A nanobody against a bacterial response regulator

A patch of leucines bordered by charged residues poses a double problem: a binder must cover the hydrocarbon while accommodating charges that favor water. The target here, a bacterial response regulator, presented such a site on its helices and adjoining loops. All structures and effects on binding were computed, not measured.

Target sequence: MAHILVIDDEPLVRELLKALLESAGHQVTVAADGDAGIAEYRRRPADLVLTDLIMPGKEGIETIRELVQGYPGIKIIAISGGGRLDPHGYLGLAHKLGAARTLAKPFERRELLDTVAELLAE

Starting nanobody: EVQLVESGGGLVQTGDSLRLSCAASGSVDNLFLMAWFRQAPGKQRELVARVNNDDSTKYADFAKVRFTISRDTAKQTVYLQMSSLRPEDTAVYYCAVAHGLKAYWGQGTQVTVSS

Co-folded model of the target and the binder:
Amino acid sequence: MAHILVIDDEPLVRELLKALLESAGHQVTVAADGDAGIAEYRRRPADLVLTDLIMPGKEGIETIRELVQGYPGIKIIAISGGGRLDPHGYLGLAHKLGAARTLAKPFERRELLDTVAELLAE
Amino acid sequence: EVQLVESGGGLVQTGDSLRLSCAASGSVDNLFLMAWFRQAPGKQRELVARVNNDDSTKYADFAKVRFTISRDTAKQTVYLQMSSLRPEDTAVYYCAVAHGLKAYWGQGTQVTVSS
């Protein structure tokens, strides 16, 4: 249905997100950090980017800023982890920087898939 | 919070089989994905196999033929059946589970395959 780029530094979470999105009929490309994600987007632009905000190296906030600057109209879903300090603060900043949607962990697989479908239909 | 206990590792000879077990406990409702990774000396940790909550599986190329991942949902336990073991399979094998998109890792179990 669409090409989705997933950016997350945790290898098990990348496998999980890939499996969920592929089960919904999407083609999924993965990247382990913000720099790798930006490089992959440049090589093969995706229809939607799903990125975790907390990553070693280039943080998710910086990744969003750079992608939005380079690709106006880019569709980004930002994810922030539960159990950290203030995920709503990070999600609010991600939204200000141009993430079209935000998801706070934990969320249900249906919530993820619905958010993706919603954003792709715009 | 999830706790993981691996078992079944050990020293075996080339050609032997070995079954690894990993029991998950604690907050184990809605585990989405269970997996085995391995790390050989001087190398990075790599996926061996994973199983989703719908029982679909994925294997690394080196594992496709010789290894089988399975799970027992009632016991919240994931298994890795390894056959035709080779010295290059020598590594620490780690159980991993995803719960609420958070990863939990076991402490690892050593598998050593002698020639």

Numbering ran sequentially along each chain and followed no antibody scheme. In the starting model, binder Phe32, Leu33, Phe37, Ala96, Ala98 and Ala103 gathered around target Leu12 and Leu16, while binder Leu101 reached toward target Phe107. Binder Arg50 and Lys58 formed salt bridges with target Glu15. Each mutant was made from, and compared with, the best design so far, called the parent.

The predicted affinity conferred by Phe32 to Leu in CDR1 and Arg50 to Glu in CDR2 trailed that of the parent. The original residues had met target Leu16 and Glu15, respectively, but the mutant could not be placed reliably. Repulsion between the glutamates was a plausible cause, although neither edit was tested alone.

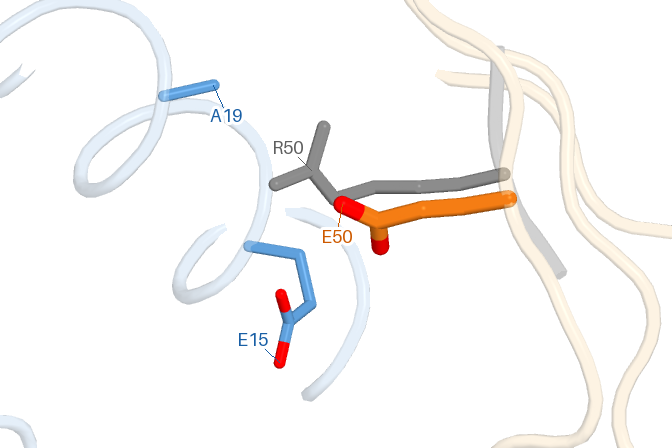
Arg50 to Glu near target Glu15 and Ala19, with the old side chain gray, the new one orange and target residues blue. Throughout, dashed lines are the polar contacts of just the one model drawn; the text goes by what most predictions agree on, which may be fewer bonds.

After Lys58 to Asn in CDR2, predicted binding was essentially unchanged, and the parent was kept. Asparagine gave up the salt bridge and only grazed target Glu15 and Lys18. Either the bridge was worth little, or new packing elsewhere, including binder Phe32 against target Ala19 and Leu20, offset its loss.

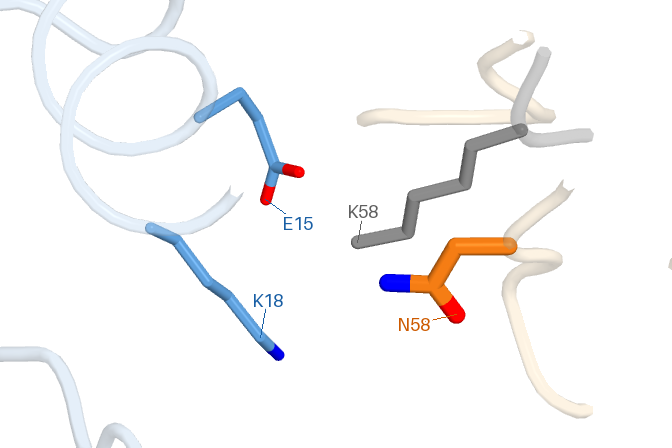
Lys58 to Asn, with target Glu15 and Lys18.

The Arg50 to Met mutant was expected to bind about as well as the parent and was set aside. Methionine lost the salt bridge and packing with target Glu15, merely brushing it and Ala19. A positive charge here therefore seemed dispensable.

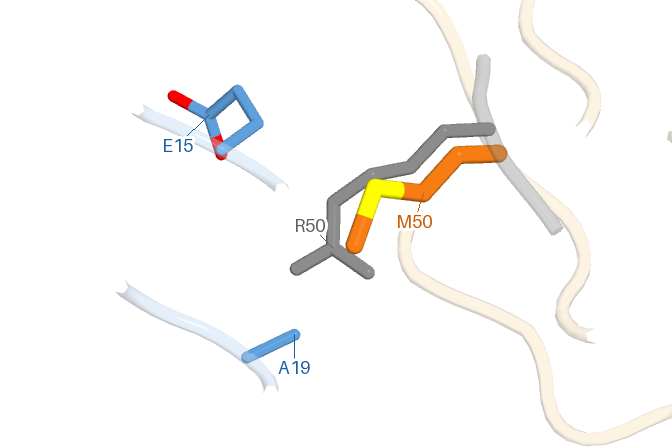
Arg50 to Met, with target Glu15 and Ala19.

With Leu101 to Thr introduced in CDR3, modelled affinity held steady, and the parent stayed. Leucine had lain against target Leu16, Leu17, Lys105 and Phe107. Threonine retained only Phe107 but hydrogen-bonded to its backbone, perhaps compensating for the lost packing.

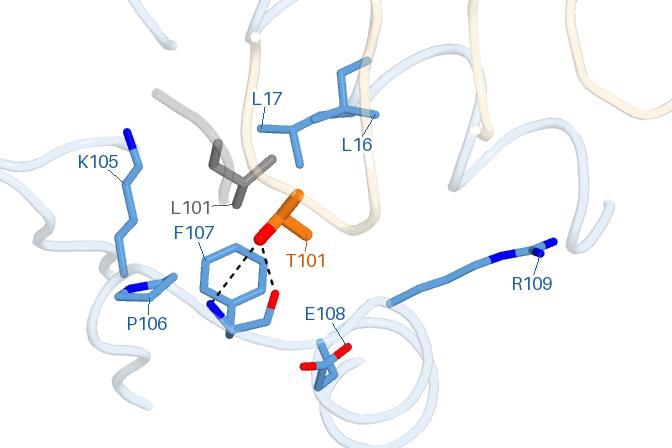
Leu101 to Thr, with target Leu16, Leu17 and Lys105 through Arg109.

The edit Ala103 to Ile modified CDR3, and predicted affinity fell. Alanine had fitted against target Glu10 and Leu12, whereas the mutant yielded no dependable binding geometry. The branched side chain may have been too large for that space.

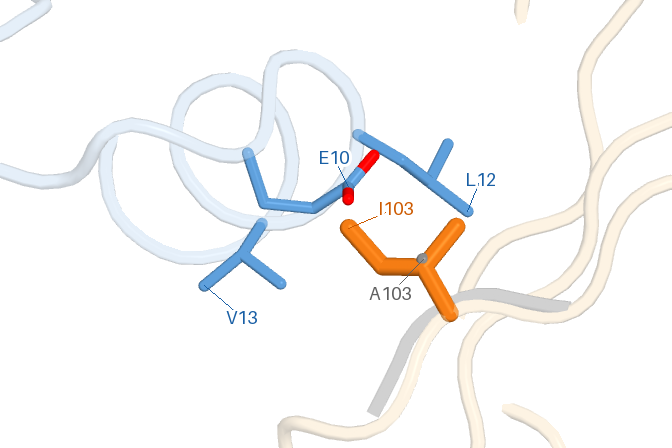
Ala103 to Ile, superimposed on the parent's pose, with target Glu10, Leu12 and Val13.

The computed affinity conferred by Asn52 to Leu in CDR2 exceeded that of the parent. Asparagine had scarcely reached target Ala19, while leucine settled against it, probably a better partner for its methyl group. Elsewhere, binder Phe32 gained contact with target Leu20, and binder Arg50 let go of target Glu15. This mutant became the parent.

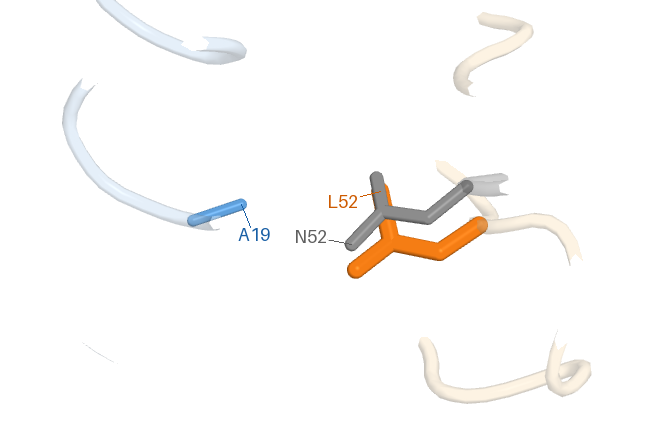
Asn52 to Leu, with target Ala19.

Binding after Leu101 to Asn was predicted to be much the same, and the edit was not kept. In this parent, leucine touched target Leu16 and Phe107. Asparagine rested on target Pro106 and Phe107 and hydrogen-bonded to the latter's backbone, apparently making the same trade as threonine.

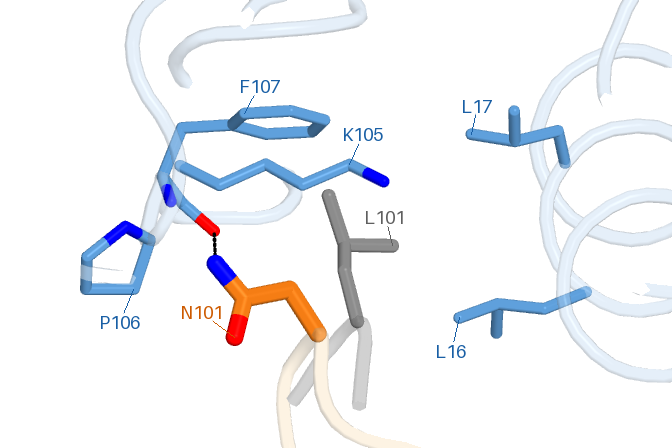
Leu101 to Asn, with target Leu16, Leu17 and Lys105 through Phe107.

The mutant combining Leu101 to Tyr and Tyr104 to Leu was expected to bind about as avidly as the parent, which remained in place. Tyrosine at 101 extended to target Leu20, Glu108 and Arg109 and hydrogen-bonded to the Arg109 backbone, while binder residue 104 stayed peripheral. The wider contact brought no evident benefit.

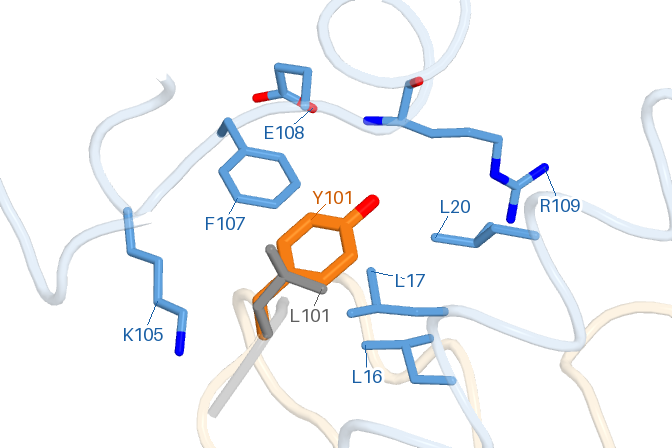
Leu101 to Tyr, with target residues including Leu16, Leu20, Phe107 and Arg109.

With Tyr104 to Leu introduced alone, computed affinity held steady, and the parent was retained. Both side chains at this CDR3 position only skimmed target Leu12. The edit was thus unlikely to have masked a gain from tyrosine at 101.

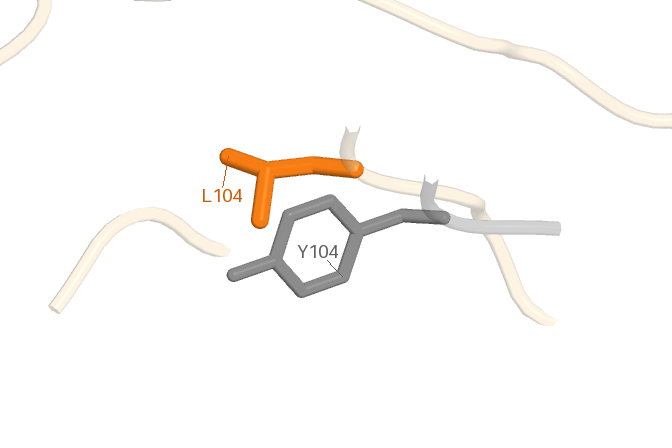
Tyr104 to Leu, with no target residue near enough to be drawn.

The edit Ala98 to Phe enlarged a CDR3 side chain, and modelled affinity fell. Alanine had sat against target Leu12, and the ring also reached Val13 and Leu16. The added contacts did not explain the loss, though crowding near the center of the interface was possible.

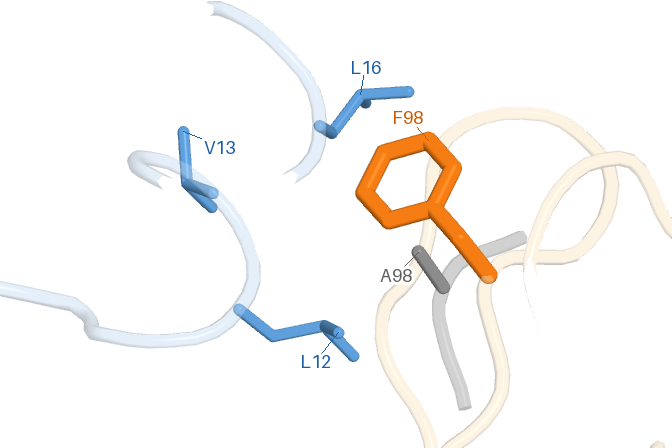
Ala98 to Phe, with target Leu12, Val13 and Leu16.

The predicted affinity conferred by Phe32 to Val surpassed the parent's, and the edit was carried forward. The ring had covered target Leu16 and Leu20, whereas valine met only Leu16. Contacts alone did not account for the gain; a compact side chain may have let CDR1 sit more comfortably on the helix.

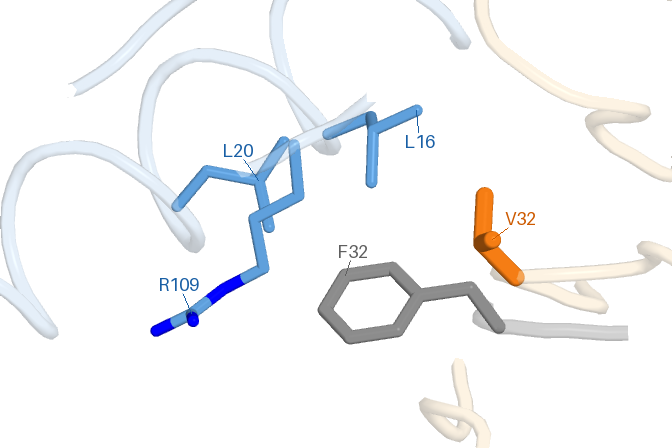
Phe32 to Val, with target Leu16, Leu20 and Arg109.

After Gly100 to Val in CDR3, predicted binding was reduced. Glycine had hardly met target Leu16, and valine leaned on target Pro106. Because glycine permits backbone angles that valine resists, the new contact may have come at the cost of loop strain.

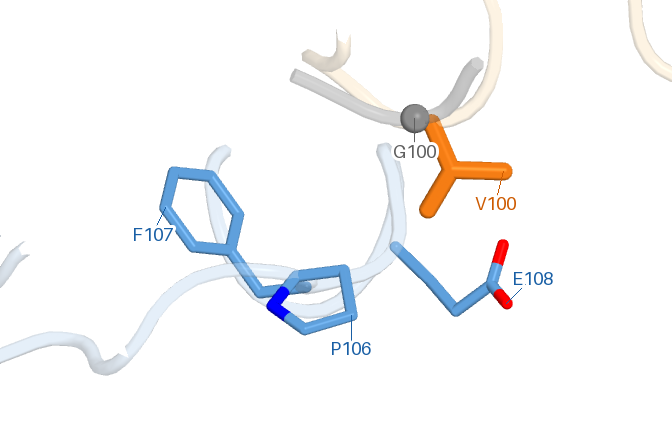
Gly100 to Val, with target Pro106, Phe107 and Glu108.

The Leu101 to Asp mutant was expected to bind less avidly than the parent. Leucine had contacted target Leu16, Lys105 and Phe107, but aspartate lay against only Lys105 and Pro106, without a salt bridge. It apparently surrendered nonpolar packing without the backbone hydrogen bond that threonine and asparagine had found.

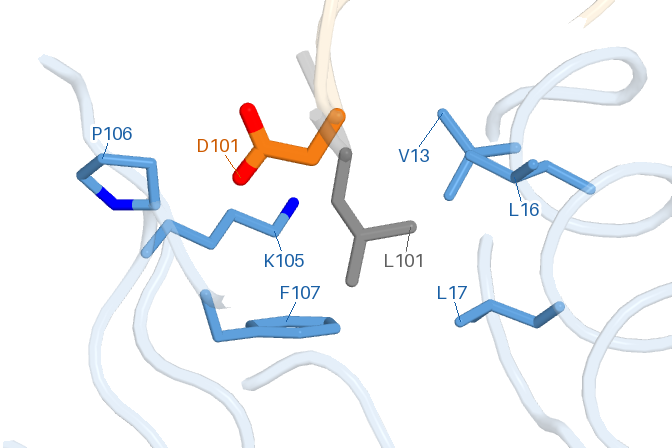
Leu101 to Asp, with target residues including Leu16, Lys105, Pro106 and Phe107.

With Leu33 to Ile in CDR1 and Asn53 to Asp in CDR2 introduced together, modelled affinity rose, and both entered the parent. Isoleucine preserved the packing on target Leu12, Glu15 and Leu16. Aspartate formed a salt bridge with target Arg109, where asparagine had made no lasting contact. The ion pair offered a plausible explanation, but the contributions of the edits were not separated.

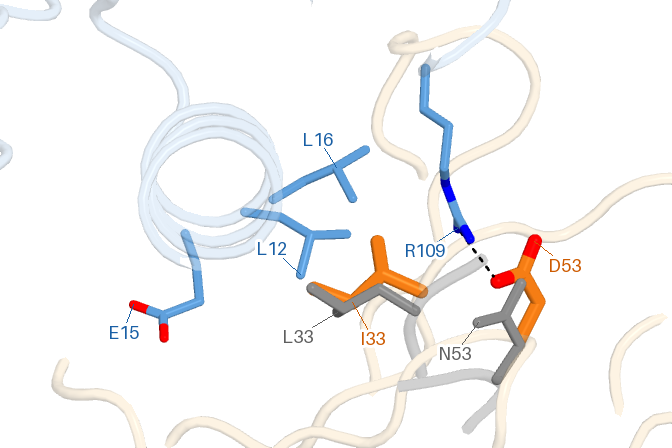
Leu33 to Ile and Asn53 to Asp, with target Leu12, Glu15, Leu16 and Arg109.

The edit Leu52 to Tyr modified CDR2, and predicted affinity fell sharply. Tyrosine kept the contact with target Ala19 and added Leu16, but binder Ile33 lost target Glu15, and binder Leu101 lost target Lys105. These changes suggested that the ring had displaced other parts of the interface.

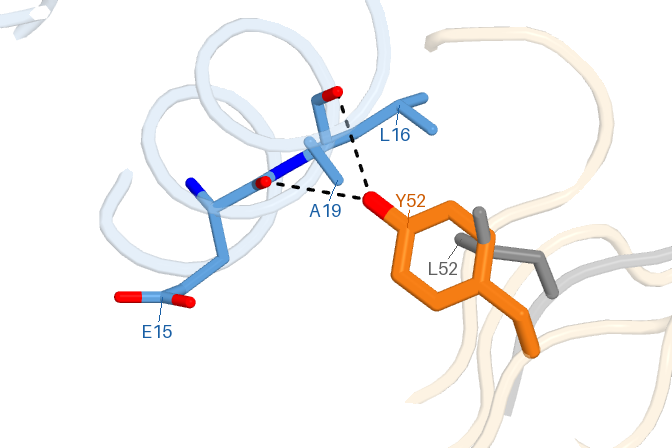
Leu52 to Tyr, with target Glu15, Leu16 and Ala19.

The computed affinity conferred by Leu101 to Phe exceeded that of the parent, and the edit was adopted. The ring retained target Leu16, Leu17 and Phe107, relinquished Lys105, and reached Leu20, Glu108, Arg109 and Leu112. Binder Asn30 also gained a hydrogen bond to target Glu108. Phenylalanine probably filled the space between helices and loop more completely. Tyrosine's hydroxyl may have hindered such a fit, although it was tested in a different parent.

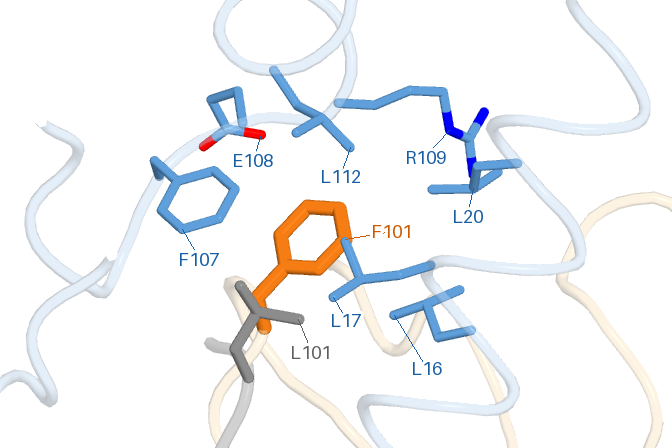
Leu101 to Phe, with target Leu16, Leu17, Leu20, Phe107, Glu108, Arg109 and Leu112.

This mutant was the best design overall, carrying Phe32 to Val, Leu33 to Ile, Asn52 to Leu, Asn53 to Asp and Leu101 to Phe. It was predicted to bind far better than the starting nanobody, with moderate confidence in the modelled interface.

Final nanobody: EVQLVESGGGLVQTGDSLRLSCAASGSVDNLVIMAWFRQAPGKQRELVARVLDDDSTKYADFAKVRFTISRDTAKQTVYLQMSSLRPEDTAVYYCAVAHGFKAYWGQGTQVTVSS

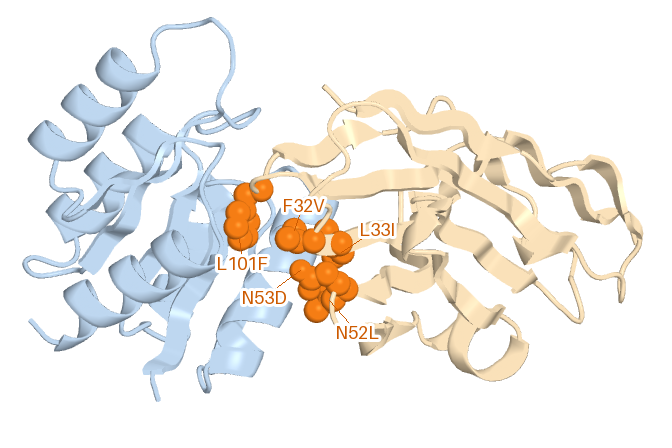
The final complex, with the target pale blue, the binder pale orange and side chains that differ from the start as orange spheres.

The predictions favored a closely fitted nonpolar cover over the target helix bearing Leu12, Leu16 and Ala19. On the binder, this meant compact Val32, an aliphatic residue at 33, Leu52, and Phe101 reaching between that helix and target Phe107, with binder Phe37 and Ala96 also covering target Leu12. At the polar rim, the favored design paired binder Asp53 with target Arg109, binder Asn30 with target Glu108, and binder Trp105 with target Glu10. Binder Arg50 and Lys58 both bridged to target Glu15 in the final model, though each had earlier tolerated a neutral replacement.

The predictions disfavored added bulk at binder Ala98, Gly100 and Ala103, aspartate at 101, possibly glutamate at 50, and above all tyrosine at 52. Matching each side chain to the available space appeared to matter more than simply touching more of the target.